The target is pyrrolidone-carboxylate peptidase 2 from Photorhabdus laumondii subsp. laumondii.

Target sequence: MTTQKTVLITGFEPFGKETINPSWEAAKQLQGRELCGARVEARQLPCVFDVSLACLYAAIDDVQPDLVIAVGQAGGRPNITVERVAININDASIPDNQGNQPINTPIVATGPAAYFATLPINAIVKGLRDAGVPASISQTAGTFVCNHVMYGLLHHLACIYPEIRGGVLHIPYLPEQAARYSGTPSMALETVITALEIAIDEALKNSEDIANNGDTAH

Starting minibinder sequence: MERFSKEEIEAIAREYGIERFFRFRGRPRRRQLLALATFLETRRPERPSRAVRRLLRFLERYRRRRRR

A model of the two together, with the target as the first chain:
């Protein structure tokens, strides 16, 4: 039998004043699907510094994925954002779900200042835009639990599983969340699910990133 | 290669409130040890037990081999 690839996609628990998290609402719909010949495994991470990484590392061990995409909520952003970089800082503007609020502390004291995503971020954005899904590359995943998870993921992959690629996508509020705030952008759940499928497909098809315009791929 | 008992690793996981993520049917697998050790590196215990220090040293030795 051929070796089937496995994709680990994660979403988060609800946090703050939200009763849902669009990242989990979308990711859970992908559990058990076959995309581009690969099986998808979905897992939910607690929105808690450190504990989220314990959960993620255990999930990676359990699933043995070839690709890891962590999805987070970025309320207020109008489009899908593919994160380029995670920085080695916890700096929480609100407490996490267990009351932790680290301020200006490193994620890994001896680690590098930053890790770049190992996803083909240009290919993902192009695939999304070609399908009519608003998307861009983000230069900051923030300094809350999602950046913490992105940094810890990429650190773990670089040190332990260098063959596994990974990164983070941020998604807007769902309409039912955004409706509570004046002038707040949203994206329908069905569109987010489609976007995650495209992101997985592009990541599996592109072992190396393309230049988004093709002129730097020499 | 440093050996770790199931009981030792379960005790570490309980100490840090993450036992639900580290379940063992027998001796801990190397990948489970690496997962727990990487977590401990990010948690940065102030006063690590001897067992925690051994596990962090295991991680550091593993990384040195890879870097070479």
């Amino acid at each position: 039998m051929t070796t089937q690839k496995t994709v680990l996609i994660t979403g988060f628990e609800p946090f703050g004043k939200e009763t849902i998290n669009p990242s989990w609402e979308a990711a859970k719909q992908l559990q058990g699907r076959e995309l581009c010949g690969a099986r998808v495994e979905a897992r939910q991470l607690p929105c808690v510094f450190d504990v989220s990484l314990a959960c993620l590392y255990a999930a990676i061990d359990d699933v043995q994925p070839d690709l890891v995409i962590a999805v987070g909520q970025a309320g207020g952003r109008p489009n899908i954002t593919v994160e380029r970089v995670a920085i080695n800082i916890n700096d929480a503007s609100i407490p996490d779900n267990q009351g932790n609020q680290p301020i200006n502390t490193p994620i890994v004291a001896t680690g590098p200042a930053a890790y770049f995503a190992t996803l083909p971020i240009n290919a993902i954005v192009k695939g999304l835009r070609d399908a009519g899904v608003p998307a861009s590359i983000s230069q900051t995943a923030g300094t809350f639990v999602c950046n913490h998870v992105m940094y810890g993921l990429l650190h773990h992959l670089a040190c332990i599983y260098p063959e596994i690629r990974g990164g983070v996508l941020h998604i807007p509020y769902l309409p039912e969340q955004a409706a509570r705030y004046s002038g707040t952008p949203s994206m329908a759940l069905e569109t987010v699910i489609t976007a995650l499928e495209i992101a997985i497909d592009e990541a599996l098809k592109n072992s190396e990133d393309i230049a988004n315009n093709g002129d730097t791929a020499h | 290669m440093e050996r770790f008992s199931k009981e030792e690793i379960e005790a570490i996981a309980r100490e840090y409130g993450i036992e639900r993520f580290f379940r063992f049917r027998g001796r801990p697998r190397r990948r489970q040890l690496l997962a727990l050790a990487t977590f401990l590196e990010t948690r940065r215990p102030e006063r690590p037990s001897r067992a925690v220090r051994r596990l962090l040293r295991f991680l550091e030795r593993y990384r040195r081999r890879r870097r070479r």

All structures and binding effects here are computed with a model, not measured.

## Variant 1

Mutating binder Thr42 to Arg, Arg43 to Leu and Phe58 to Arg weakens predicted binding. In the parent, here the starting design, helix 2 residues Thr42 and Arg43 rest against target Leu53 and Asp50, respectively. The binder repositions, with Arg42 pairing with Asp50 and Leu43 only grazing target Gln98. The new salt bridge apparently cannot repay the lost packing.

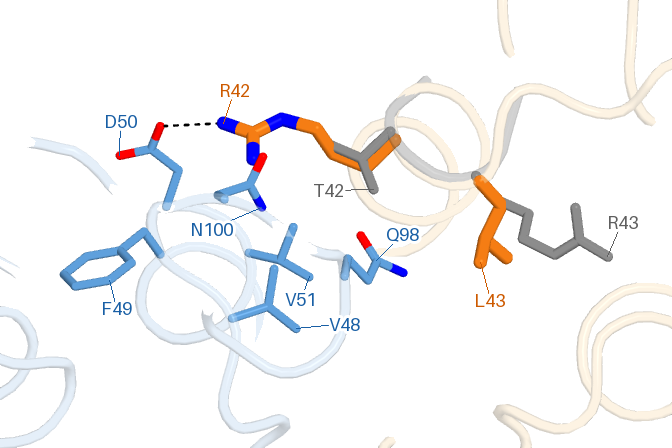
Thr42 to Arg and Arg43 to Leu near target Asp50, Gln98 and Asn100, parent superposed, with old side chains gray, new ones orange and target residues blue. In every panel, a dashed line is a polar contact in that particular model; the text follows the consensus of the predictions, so the two can differ.

## Variant 2

With Arg31 to Tyr, Ala35 to Leu and Thr38 to Glu, the variant underperforms badly in silico. Thr38 in helix 2 hydrogen-bonds to target His156, whereas Glu38, in an altered pose, lies near target Asp50. Charge repulsion may contribute, as may added bulk at position 35.

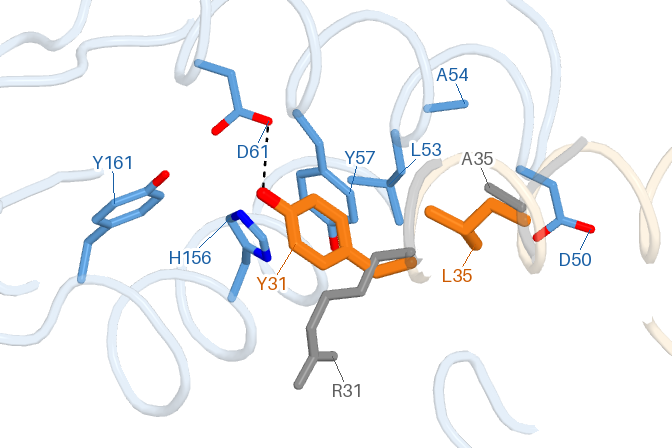
Arg31 to Tyr and Ala35 to Leu near target Tyr57 and Asp61, parent superposed.

## Variant 3

The Thr38 to Ser variant is predicted to bind more tightly and becomes the parent. Serine keeps the hydrogen bond to target His156 and the contact with target Tyr57. Shedding a methyl group may let the binder settle differently: its Ile18 and Phe22 gain contacts with target Val51 and Ala58, although its Phe39 leaves Tyr57.

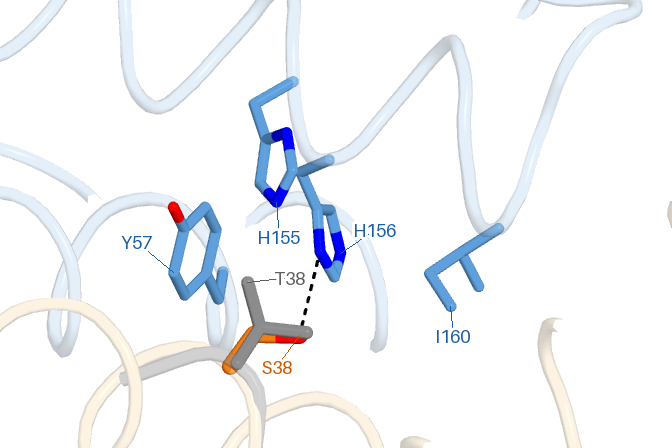
Thr38 to Ser beside target Tyr57 and His156.

## Variant 4

Arg20 to Glu, Glu41 to Leu and Arg63 to Ile leave predicted binding about unchanged and are not kept. Binder positions 41 and 63 lose their hydrogen bonds to target His155 but still touch target Val108 and Cys159. New contacts from binder Arg31 and Arg44 may compensate.

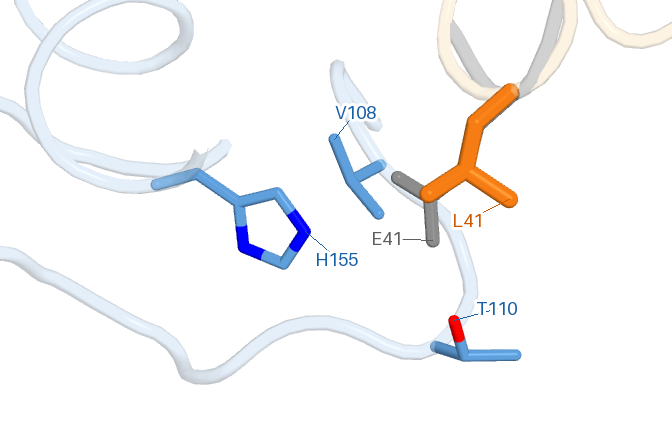
Glu41 to Leu near target Val108 and His155.

## Variant 5

Combining Ile18 to Val with Arg31 to Tyr makes predicted binding much weaker. The binder shifts, and position 31 trades target Asp61 for Ala58 and Ala59, while Val18 scarcely reaches the surface. Removing a positive charge beside Asp61 is a plausible cause.

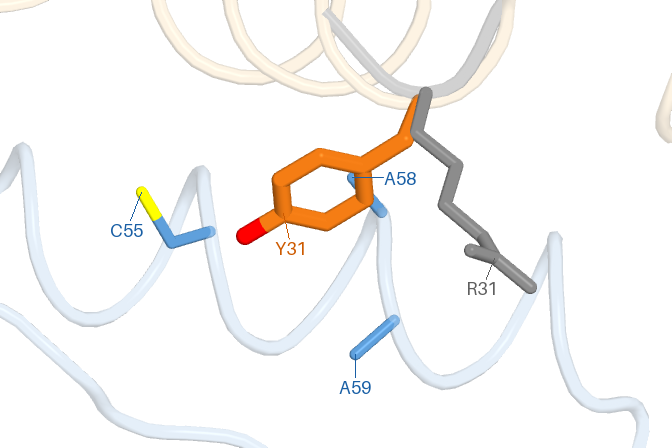
Arg31 to Tyr near target Ala58 and Ala59, parent superposed.

## Variant 6

Ile18 to Val with Arg30 to Glu slightly outperforms the parent in silico, and both carry forward. Loop residue 18 still sits against target Val51 and Ala54, and position 30 has no lasting contact either way, so the contacts do not explain the gain. Tolerance of Val18 here points to Tyr31 as the likelier problem in variant 5.

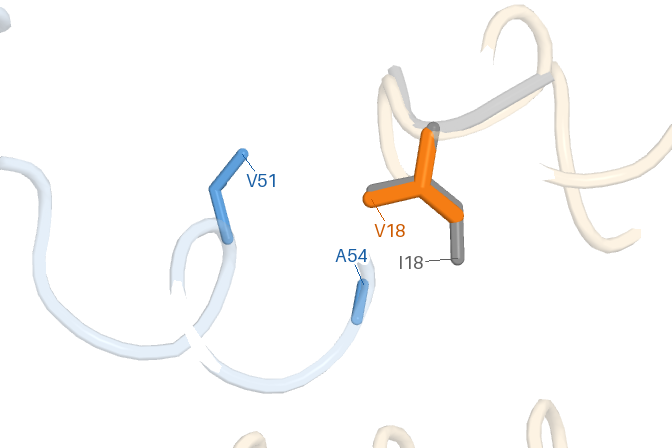
Ile18 to Val beside target Val51 and Ala54.

## Variant 7

A variant carrying Val18 to Glu, Ser38 to Phe and Glu41 to Thr is predicted to bind far more weakly. It cannot be placed reliably, so its contacts are unknown. The parent suggests two hazards: a charge facing nonpolar target Val51 and Ala54, and a bulky ring where a small hydroxyl bonds to target His156.

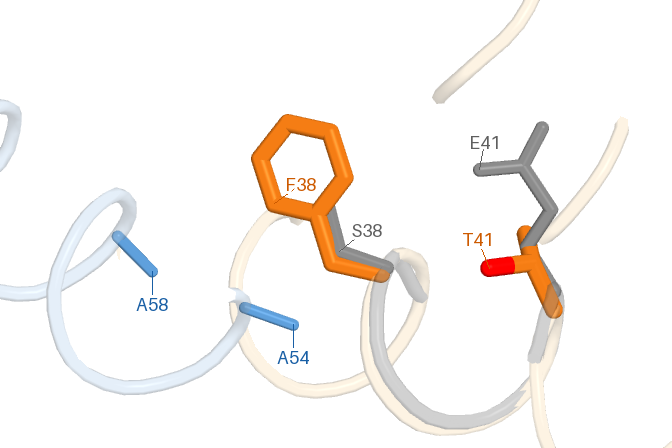
Ser38 to Phe and Glu41 to Thr with target Ala54 and Ala58, parent superposed.

## Variant 8

Arg31 to Thr plus Arg44 to Met underperforms in silico. Arg31 forms a salt bridge with target Asp61 and reaches target Gln64 and Tyr161. In a changed pose, the shorter, neutral threonine hydrogen-bonds to Asp61, probably a poorer substitute. Binder loop position 44 loses contacts that are already marginal.

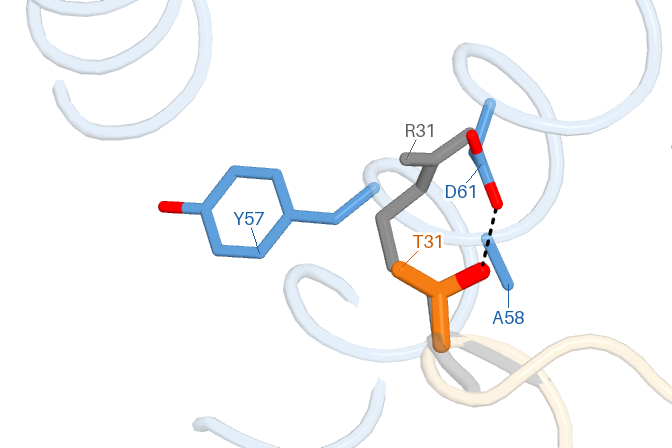
Arg31 to Thr near target Ala58 and Asp61, parent superposed.

## Variant 9

Ser38 to Asp, Arg43 to Leu and Arg44 to Gln sharply weaken predicted binding. The binder moves, losing the Ser38 hydrogen bond to target His156 and the Arg43 contact with target Asp50. Each mutation lowers the local charge, which may suit the acidic Asp50 poorly.

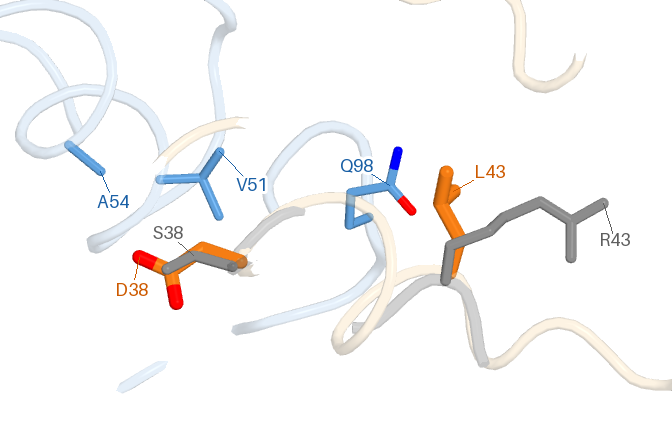
Ser38 to Asp and Arg43 to Leu near target Val51, Ala54 and Gln98, parent superposed.

## Variant 10

With Arg63 to Ile alone, the binder is predicted to bind much more weakly. This helix 3 position loses its hydrogen bond to target His155 and its contact with target Cys159, and the pose changes. Variant 4 tolerates the same mutation, so its cost seems to depend on the surrounding sequence.

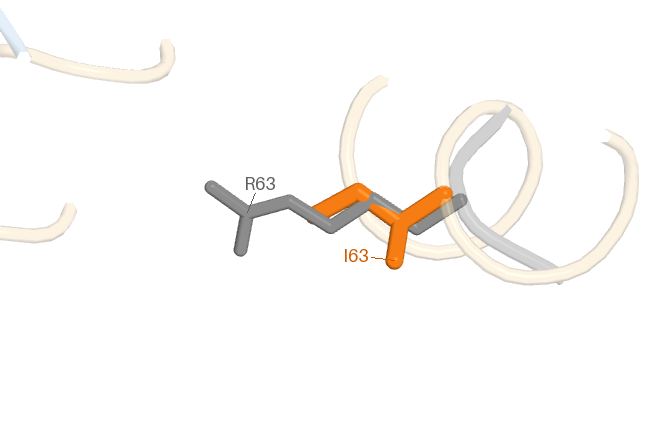
Arg63 to Ile, parent superposed, with no target residue close enough to draw.

## Variant 11

Arg64 to Ala makes no appreciable difference in silico, and the parent stays. Neither side chain engages the target steadily from this helix 3 position, which probably explains the tolerance.

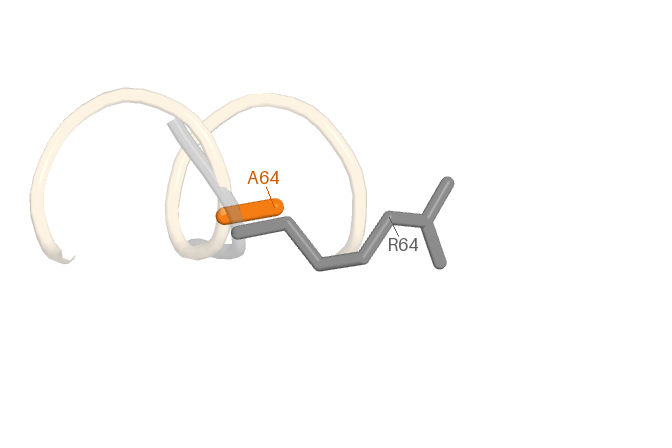
Arg64 to Ala, with no target residue close enough to draw.

## Variant 12

Together, Arg29 to Lys, Arg31 to Gln and Arg44 to Phe underperform by a wide margin in silico. Both Arg29 and Arg31 form salt bridges with target Asp61. In the rearranged complex, Lys29 bonds to its backbone and Gln31 merely lies against it, again suggesting that charge pairing here helps orient the binder.

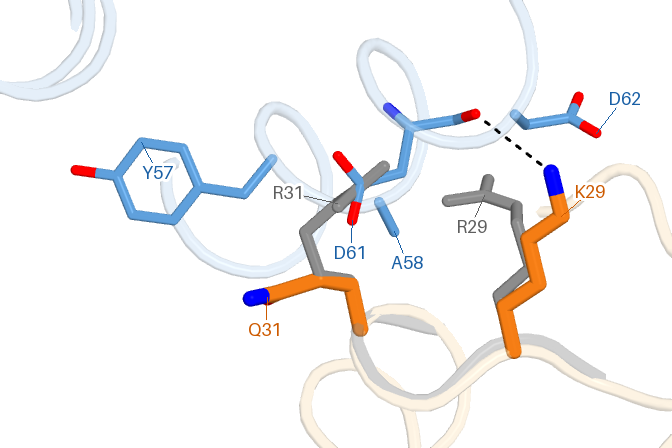
Arg31 to Gln and Arg29 to Lys near target Tyr57 and Asp61, parent superposed.

## Variant 13

The variant with Thr42 to Val, Leu59 to Tyr and Arg63 to Ile is predicted to bind slightly more tightly and becomes the parent. Val42 swaps a hydrogen bond to target Asp50 for packing and stays against target Leu53. The larger Tyr59 makes fuller contact with target Ile160, while Ile63 keeps target Cys159 but gives up the His155 bond. Better nonpolar packing at 42 or 59 may offset that loss, though neither is tested alone.

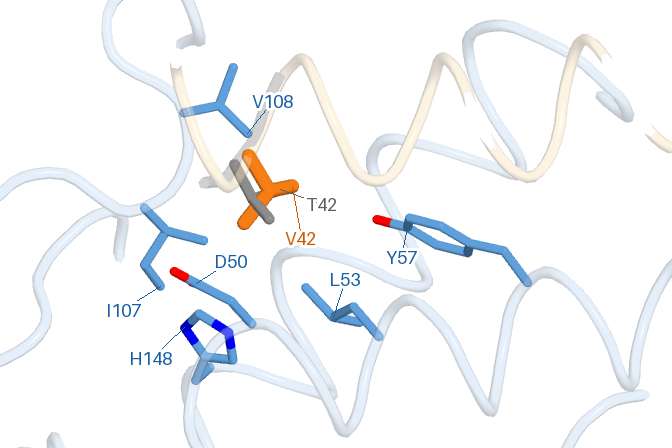
Thr42 to Val among target Asp50, Leu53 and Tyr57.

## Variant 14

Phe21 to Met roughly matches the parent in silico and is not adopted. The ring in this binder loop covers target Val51, Ala54 and Cys55, whereas methionine touches Cys55 and Ala58. The patch seems to accept different hydrophobic shapes.

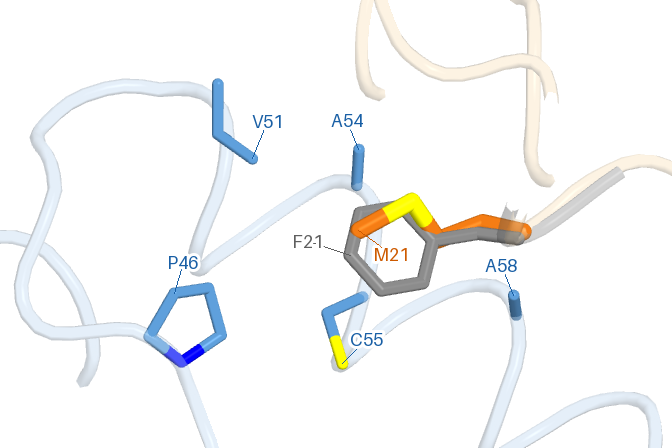
Phe21 to Met near target Val51, Cys55 and Ala58.

## Variant 15

Ile9 to Ala, Val18 to Ile and Val42 to Ile have little net effect on predicted binding, so the parent stands. Both isoleucines touch the same target residues as the valines, suggesting room for an extra carbon. Position 9, in helix 1, has no regular target partner.

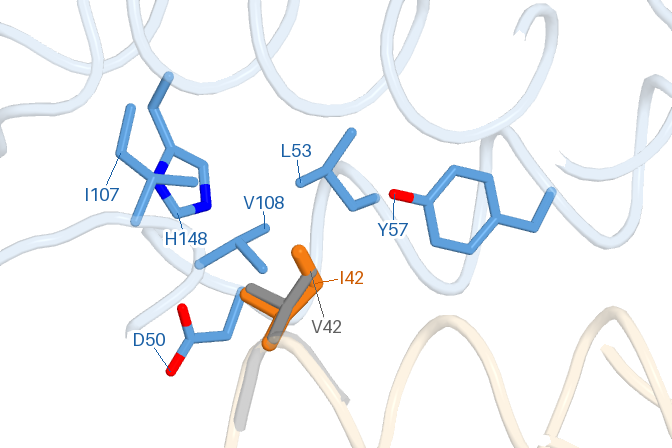
Val42 to Ile near target Asp50 and Leu53.

## Variant 16

With Val18 to Ile, Glu41 to Arg and Ile63 to Leu, the variant slightly underperforms in silico. The conservative swaps keep their contacts, but Arg41 leaves target Val108 and His155 to hydrogen-bond with target Thr110. That exchange may account for the small loss.

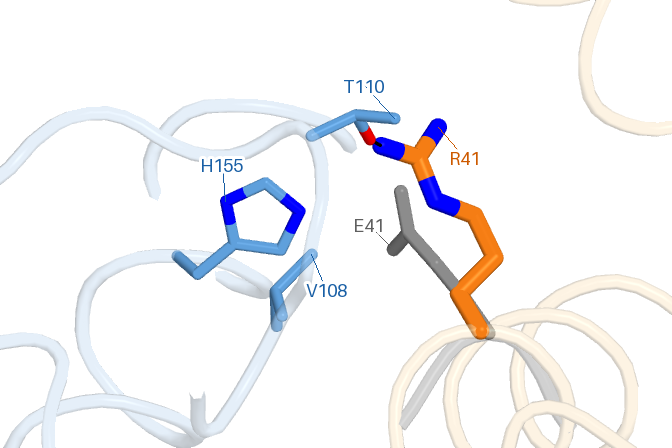
Glu41 to Arg near target Val108, Thr110 and His155.

## Variant 17

Phe21 to Ile with Arg66 to Val is about neutral in silico and is set aside. Ile21 retains target Ala54 and Cys55 but not Val51, and binder Val18 loses its packing. Closer contact between Val66 in helix 3 and target Pro162 may balance this.

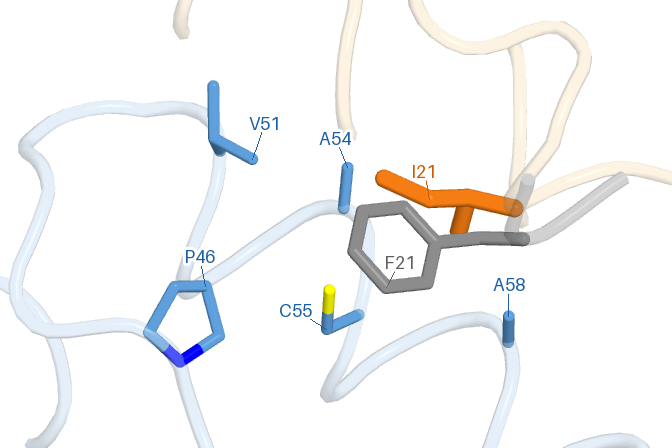
Phe21 to Ile near target Val51, Ala54 and Cys55.

## Variant 18

Phe22 to Ser, Arg66 to Met and Arg67 to Trp yield a variant predicted to bind more weakly. Small, polar Ser22 loses target Ala58, and binder Phe21 loses target Val51. Met66 meets target Pro162 and Trp67 only brushes the surface, apparently too little to replace the loop's hydrophobic contacts.

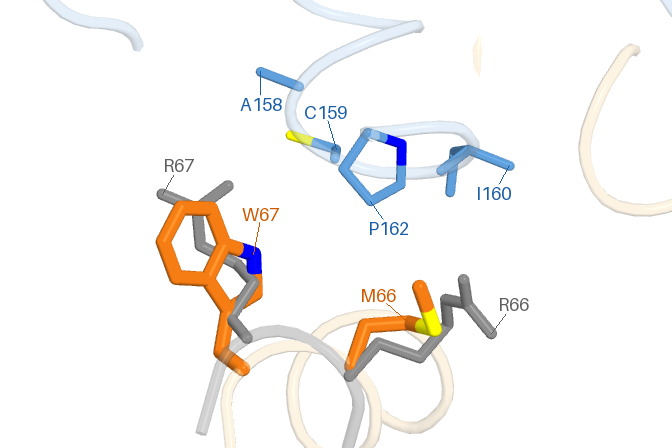
Arg66 to Met and Arg67 to Trp near target Ala158, Cys159 and Pro162.

## Variant 19

Gln32 to Arg leaves predicted binding essentially level and is not kept. Glutamine only skims target Asp61, whereas arginine forms salt bridges with target Asp61 and Asp62. However, binder Phe21, Phe22 and Arg31 lose contact with target Val51, Ala58 and Tyr161, respectively, which may cancel the benefit.

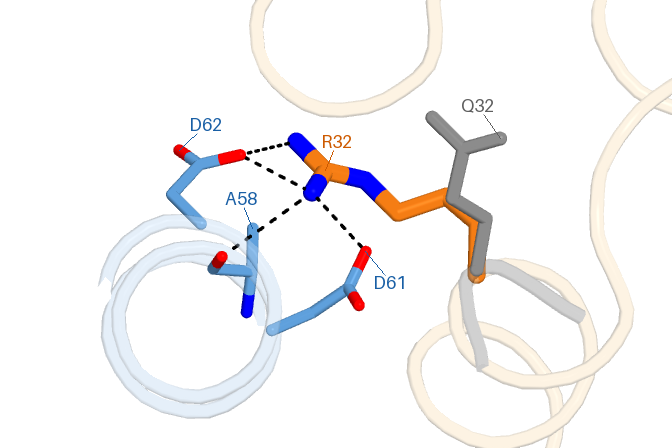
Gln32 to Arg near target Ala58, Asp61 and Asp62.

## The resulting design

Variant 13 is the best overall and is predicted to bind far more tightly than the start. It carries Ile18 to Val, Arg30 to Glu, Thr38 to Ser, Thr42 to Val, Leu59 to Tyr and Arg63 to Ile, and its interface is modelled with confidence.

Final sequence: MERFSKEEIEAIAREYGVERFFRFRGRPRERQLLALASFLEVRRPERPSRAVRRLLRFYERYIRRRRR

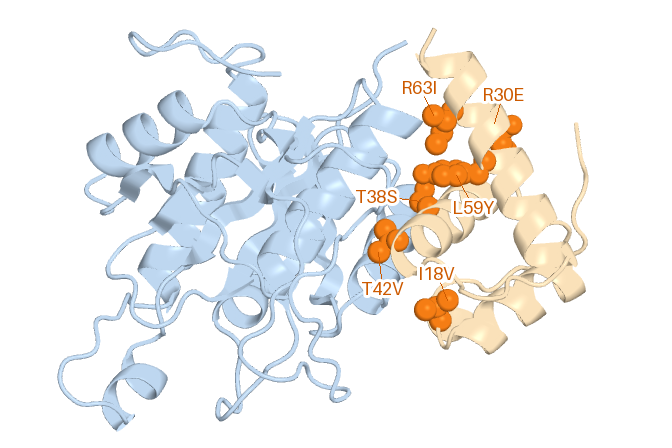
The final complex, with the target pale blue, the binder pale orange and side chains that differ from the start as orange spheres.

## What the predictions favor

In binder helix 2, the predictions favor a small hydroxyl at position 38, facing target Tyr57 and His156. Serine there is the only gain traced to a single mutation. Nearby, they favor Val or Ile at 42 against target Leu53, and Glu at 41 beside target Val108 and His155, though Leu41 is tolerated in one combination. Binder Ala35 and Phe39 add packing on target Tyr57 and Ala54.

Hydrophobic side chains at binder positions 18, 21 and 22 suit the target patch of Val51, Ala54, Cys55 and Ala58. Binder Leu34, Tyr59 and Tyr62 cover target Ile160, and Ile63 meets target Cys159. Arginines at 29 and 31 pair with target Asp61. Every variant replacing Arg31 changes pose and underperforms, although each carries other mutations.

The predictions caution against bulky or acidic residues at 38 and polar residues in the hydrophobic loop, both judged from combined mutations, and against changing Arg63 to Ile without supporting changes. Extra salt bridges bring no predicted gain when existing packing is lost along the way.